The starting design was an 84-residue minibinder set against the Toprim domain of the recombination protein RecR from Coxiella burnetii.

The binder began as: MSLEEKLRRLYGEVKRERTVEGRVYLIYYEDADGEPLVLGATADEAAAKRAAARFAEWVKDDIRVYSLDENGEDPEEIEFDKPQ

The target's sequence was: TLLCVVESPADVVAIEQTQIYSGRYFVLHGHLSPLDGIGPQEIGIPALLDRLRNETIKELIIATNATMEGKATAHYVANHIDHTKIKCSRIAHGVP

The binder's first helix and a nearby loop met target residues T67, M68, E69 and K71. Two strands lay across the target's L35, M68, A72 and H75, and the second helix covered its P34, P40 and Y76. Every structure here was computed, and every binding outcome was inferred from those structures, with nothing measured.

## Mutant 1

Changing the binder from V to Y at position 14 and E to R at position 17 was predicted to weaken binding greatly. In the first helix, V14 had grazed target M68, while E17 lay against target T67 and M68 and hydrogen-bonded to the M68 backbone. The larger residues may have crowded this patch, but no reliable pose emerged.

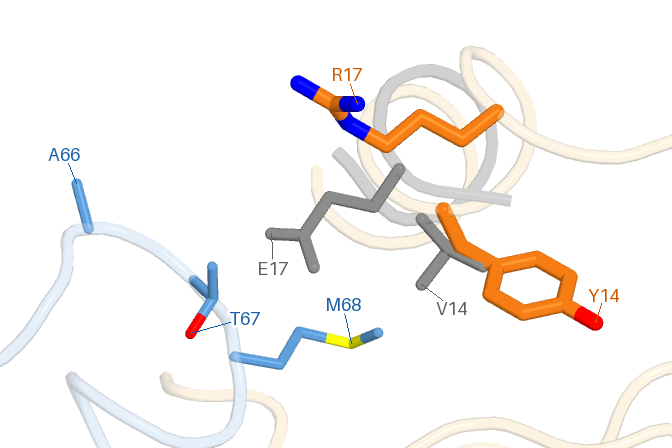
Positions 14 (V to Y) and 17 (E to R) overlaid on the starting pose, with old side chains gray, new ones orange and target A66, T67 and M68 blue. The close-ups each come from a single predicted structure, whose polar contacts are dashed; the discussion ignores those that don't recur across predictions.

## Mutant 2

With E to K at position 17 and R to Q at position 54, the binder was predicted to bind far more weakly than the start. E17 and the second helix's R54 had both hydrogen-bonded to target backbone, at M68 and P34 respectively. The mutant could not be placed with confidence, leaving the cause open.

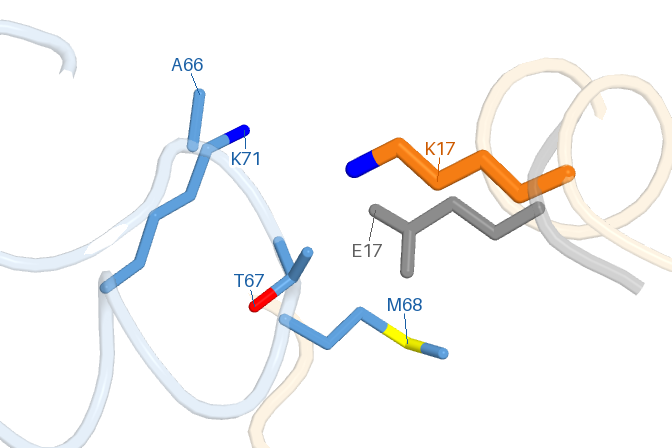
E to K at position 17, overlaid on the starting pose beside target A66, T67, M68 and K71.

## Mutant 3

V to S at position 14 and A to K at position 51 were predicted to destabilize the complex severely. A51, in the second helix, had nestled against target P34 and L35. A long, charged lysine probably suited that nonpolar spot poorly, though there was no dependable pose to inspect.

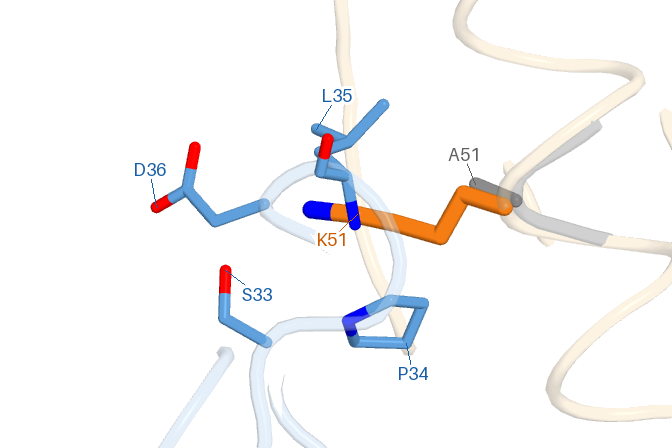
A to K at position 51, overlaid on the starting pose near target S33 through D36.

## Mutant 4

Y to L at position 29 and G to Q at position 40 were predicted to strengthen binding greatly. This mutant replaced the start as the template, the design on which further mutations were made and judged.

On the first strand, L29 kept the tyrosine's contact with target H75. On the second, glycine had only brushed target L35, whereas Q40 packed against the target's S33, P34, L35 and E69 and hydrogen-bonded to S33, E69 and the L35 backbone. An amide can both donate and accept hydrogen bonds, which plausibly helped, although neither mutation was tested alone.

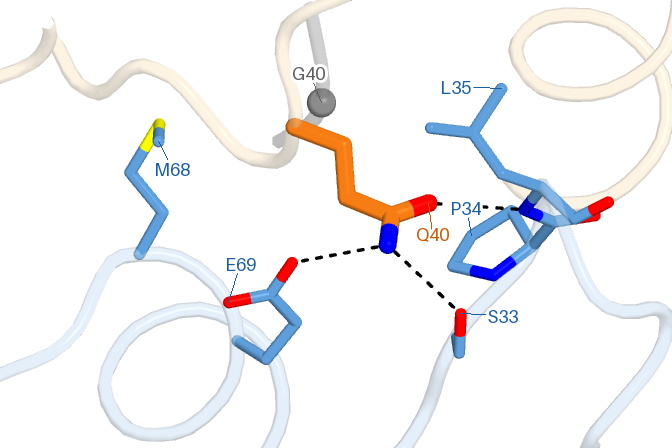
G to Q at position 40, with target S33, P34, L35, M68 and E69.

## Mutant 5

The mutant carrying E to L at position 17 and F to I at position 55 was predicted to bind much more weakly than the new template. Leucine, lacking a polar tip, lost the hydrogen bond to target M68. In the second helix, I55 still touched target P34 but no longer reached A72 as the aromatic ring had.

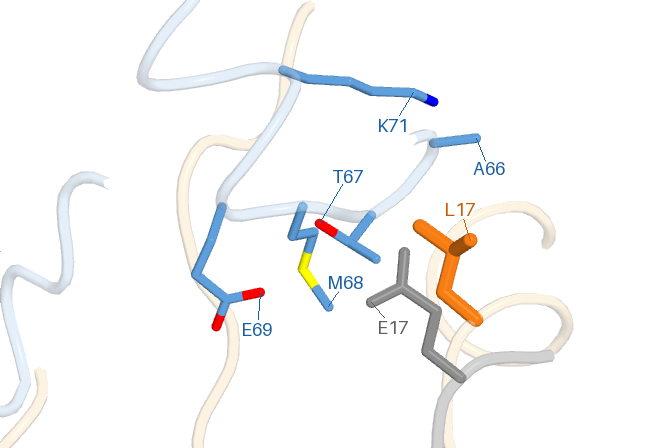
E to L at position 17, with target A66 through E69 and K71.

## Mutant 6

Binding was predicted to weaken sharply with E to D at position 13 and D to A at position 61. The first helix lost its salt bridge from E13 to target K71, presumably because aspartate has the same charge but less reach. Alanine also removed loop residue D61's hydrogen bonds to target H75 and N79.

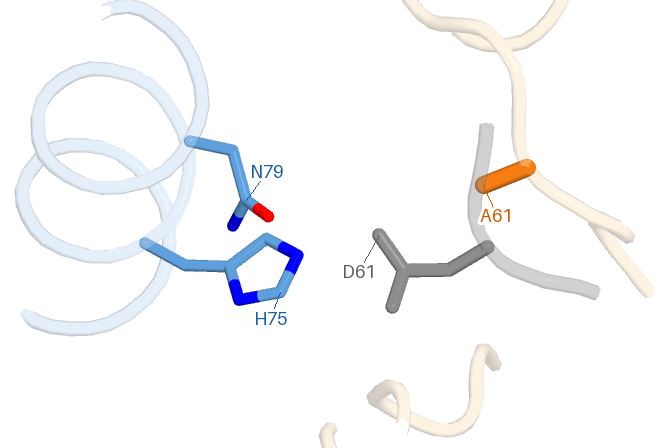
D to A at position 61, with target H75 and N79.

## Mutant 7

Two charge reversals, E to K at position 17 and R to E at position 18, were predicted to destabilize the complex. E17 had sat near the negative target E69, so lysine might have looked attractive, but neither new residue held a steady contact. The salt bridges from R18 to target E69 and from E13 to target K71 both disappeared.

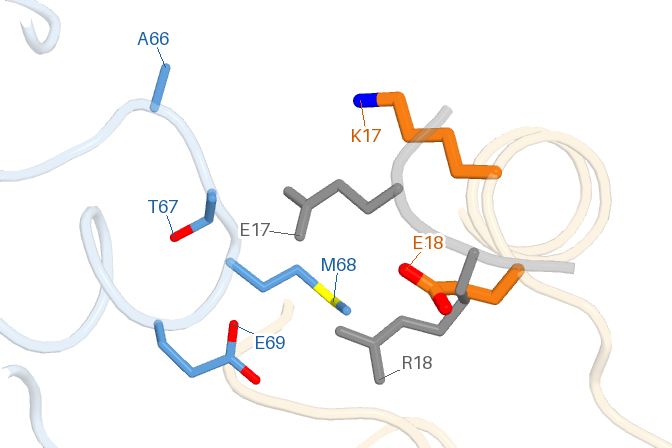
Positions 17 (E to K) and 18 (R to E), with target A66 through E69.

## Mutant 8

E to D at position 13, paired with L to K at position 39, was predicted to weaken binding drastically. L39, on the second strand, had rested on target A72. Burying a charge there while shortening target K71's salt-bridge partner may have been costly, but the mutant's placement was too uncertain to tell.

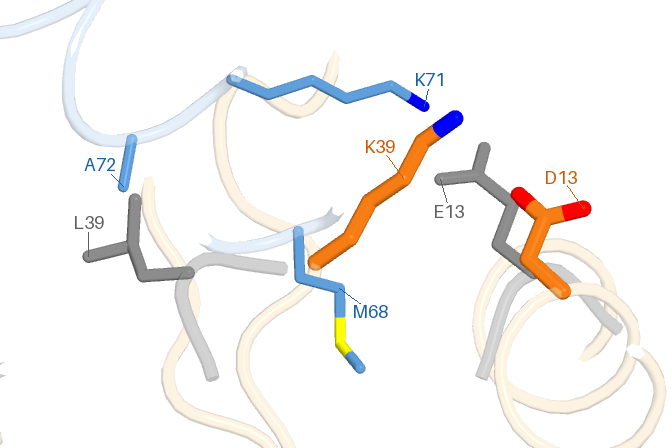
Positions 39 (L to K) and 13 (E to D), overlaid on the template's pose near target M68, K71 and A72.

## Mutant 9

With R to Q at position 54 and V to L at position 59, the binder was predicted to bind more tightly, and it became the template. In the second helix, V59 had only skimmed target H75, Y76 and N79, and the longer leucine settled against them. Q54 stayed on target P34 but gave up arginine's backbone hydrogen bond. The added packing may have outweighed that loss.

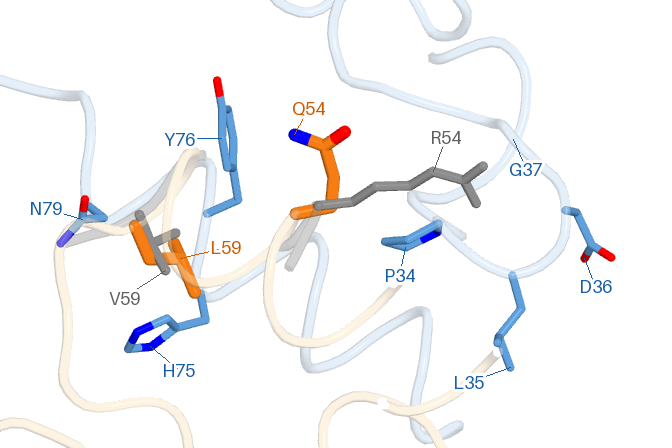
Positions 59 (V to L) and 54 (R to Q), with target P34 through G37, H75, Y76 and N79.

## Mutant 10

E to Q at position 17 and W to Q at position 58 were predicted to destabilize the complex greatly. Q17 preserved glutamate's packing and hydrogen bond. The second helix's W58 had spread across target L32, P34, G39, P40 and Y76, of which glutamine retained only P40 and Y76. Losing that broad ring seemed the likelier cause, despite a new backbone hydrogen bond to target H80.

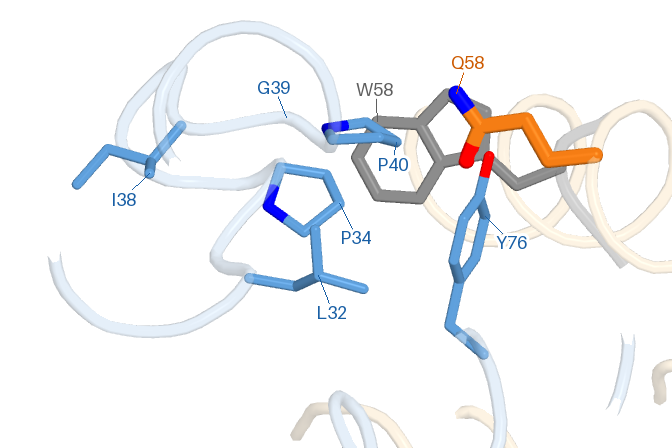
W to Q at position 58, with target L32, P34, I38, G39, P40 and Y76.

## Mutant 11

V to T at position 38 and D to E at position 61 were predicted to stabilize the complex, and both entered the template. On the second strand, T38 touched target M68 as valine had. D61 had by now been barely reaching target H75, whereas E61 packed against it and hydrogen-bonded to both H75 and N79. Glutamate's extra methylene probably supplied the reach.

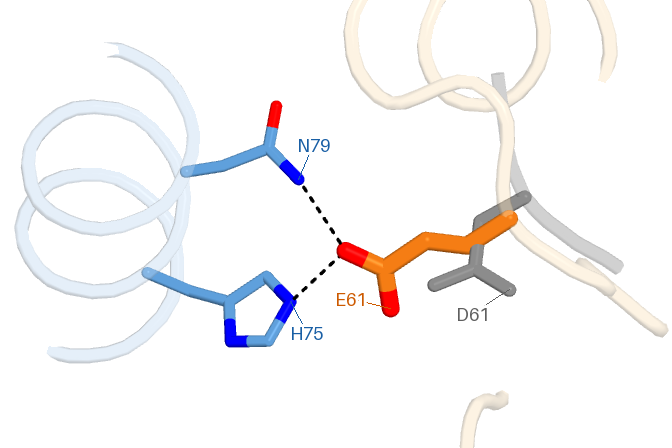
D to E at position 61, with target H75 and N79.

## Mutant 12

Combining A to L at position 51 with L to V at position 59 gave a mutant predicted to bind far more weakly. It had no trustworthy pose. Leucine may have been too bulky beside target P34 and L35, while valine probably surrendered packing around target H75 and N79.

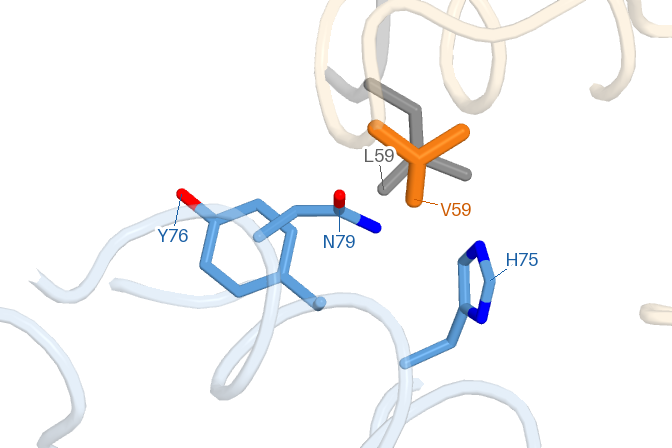
L to V at position 59, overlaid on the template's pose beside target H75, Y76 and N79.

## Mutant 13

Q to A at position 40 and E to S at position 61 were predicted to weaken binding substantially. A40 still touched target L35 but lost glutamine's hydrogen bonds, and S61 made no lasting contact with target H75 or N79. This suggested that long polar side chains mattered at one or both sites.

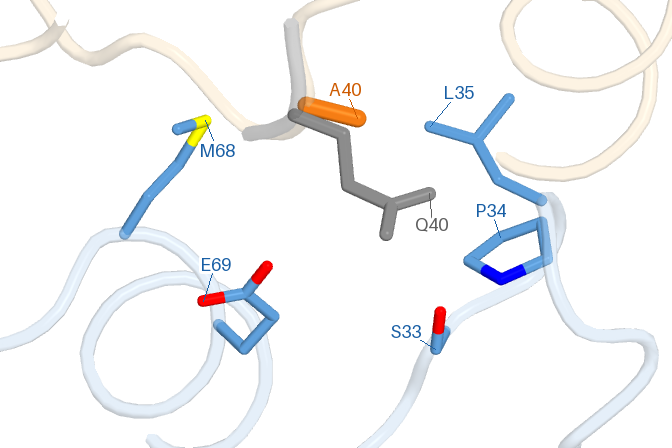
Q to A at position 40, with target S33, P34, L35, M68 and E69.

## Mutant 14

The binder was predicted to bind more weakly with E to Q at position 17 and W to I at position 58. Q17 kept its hydrogen bond to target M68 but stopped packing against it. I58 reached only target P40 and Y76, hinting that hydrophobicity could not replace tryptophan's breadth.

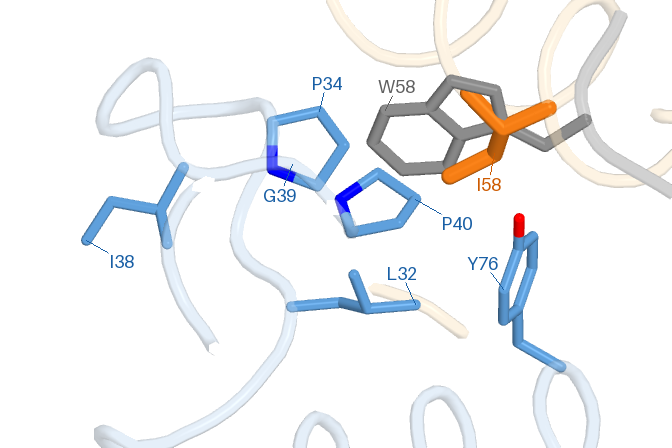
W to I at position 58, with target L32, P34, I38, G39, P40 and Y76.

## Mutant 15

T to V at position 42 and L to N at position 59 were predicted to destabilize the complex strongly. On the second strand, V42 maintained threonine's contact with target L35. N59 touched target Y76 and hydrogen-bonded to N79 but lost leucine's packing on H75 and N79, so this patch appeared to prefer nonpolar bulk.

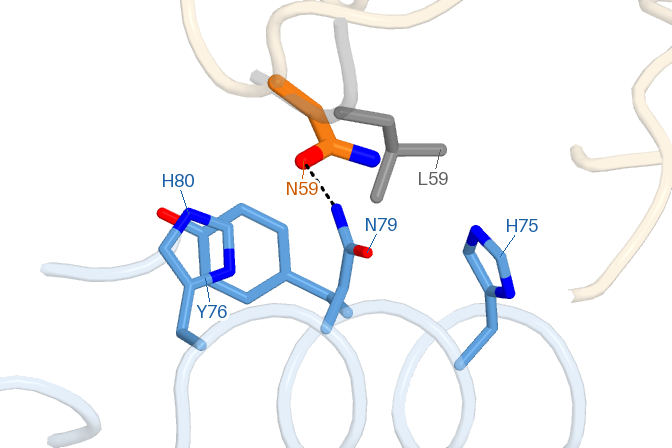
L to N at position 59, with target H75, Y76, N79 and H80.

## Mutant 16

With L to V at position 29 and Q to D at position 40, binding was predicted to weaken greatly. V29 still met target H75, and D40 still met target L35, but glutamine's hydrogen bonds were gone. Aspartate is shorter, lacks the amide donor and may have been repelled by target E69.

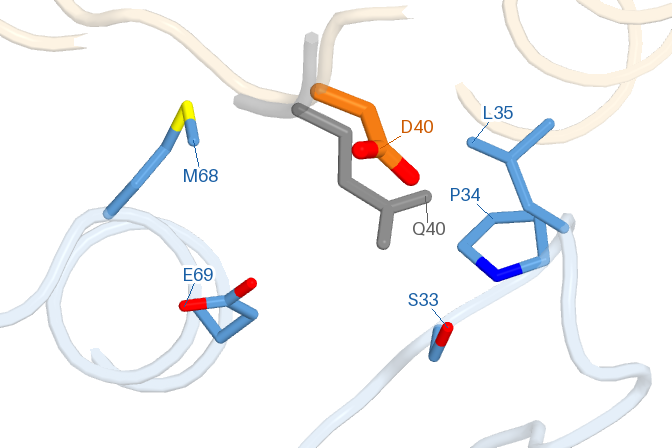
Q to D at position 40, with target S33, P34, L35, M68 and E69.

## Mutant 17

The mutant with W to S at position 58 and L to V at position 59 was predicted to bind much more weakly. Serine scarcely reached target P40, and valine lay on target P40 and Y76 while losing H75 and N79. Shrinking both neighbors probably stripped too much nonpolar surface from the second helix.

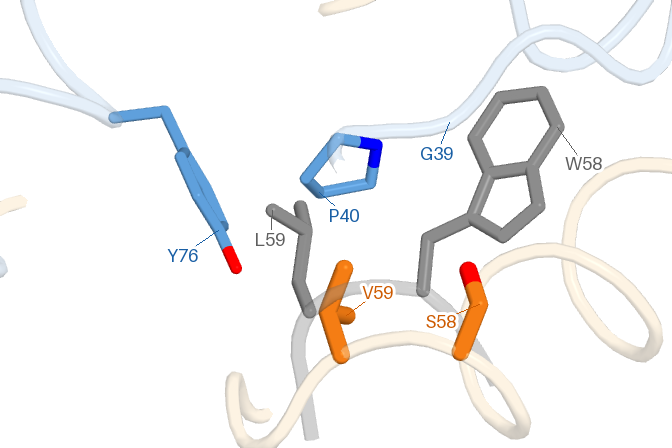
Positions 58 (W to S) and 59 (L to V), with the template overlaid on the mutant's pose near target G39, P40 and Y76.

## What the predictions favored

Mutant 11 was the best overall and was predicted to bind far more tightly than the start. It carried L29, T38, Q40, Q54, L59 and E61.

Its sequence was: MSLEEKLRRLYGEVKRERTVEGRVYLIYLEDADGEPLTLQATADEAAAKRAAAQFAEWLKEDIRVYSLDENGEDPEEIEFDKPQ

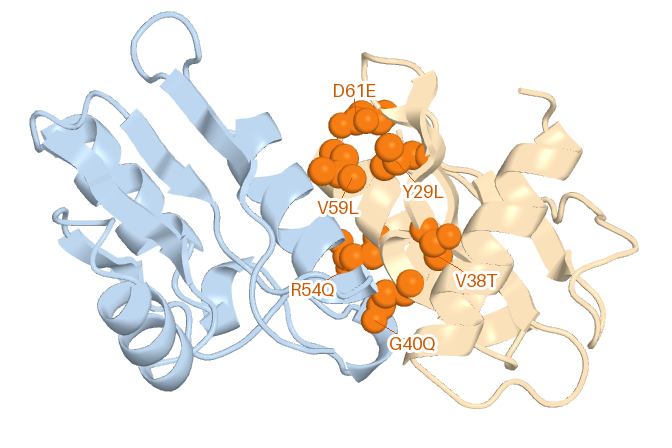
The whole final complex, with the target pale blue, the binder pale orange and side chains that differ from the start as orange spheres.

Because mutations came in pairs, each position's preference remained an inference. On the binder's second helix, the predictions favored closely fitted nonpolar residues: a small alanine at 51 against target P34 and L35, phenylalanine at 55 reaching target A72, a broad tryptophan at 58 spanning target P34, P40 and Y76, and leucine at 59 against target H75, Y76 and N79.

Around these, they favored polar side chains with reach: glutamine at 40 for target S33, E69 and the L35 backbone, and glutamate at 61 for target H75 and N79. They also favored keeping binder E13, E17 and R18 paired with target K71, the M68 backbone and E69, respectively. The changes to avoid were shortening those polar residues, reversing the charges at 17 and 18, putting lysine at 39, adding bulk at 51, and shrinking 58 or 59.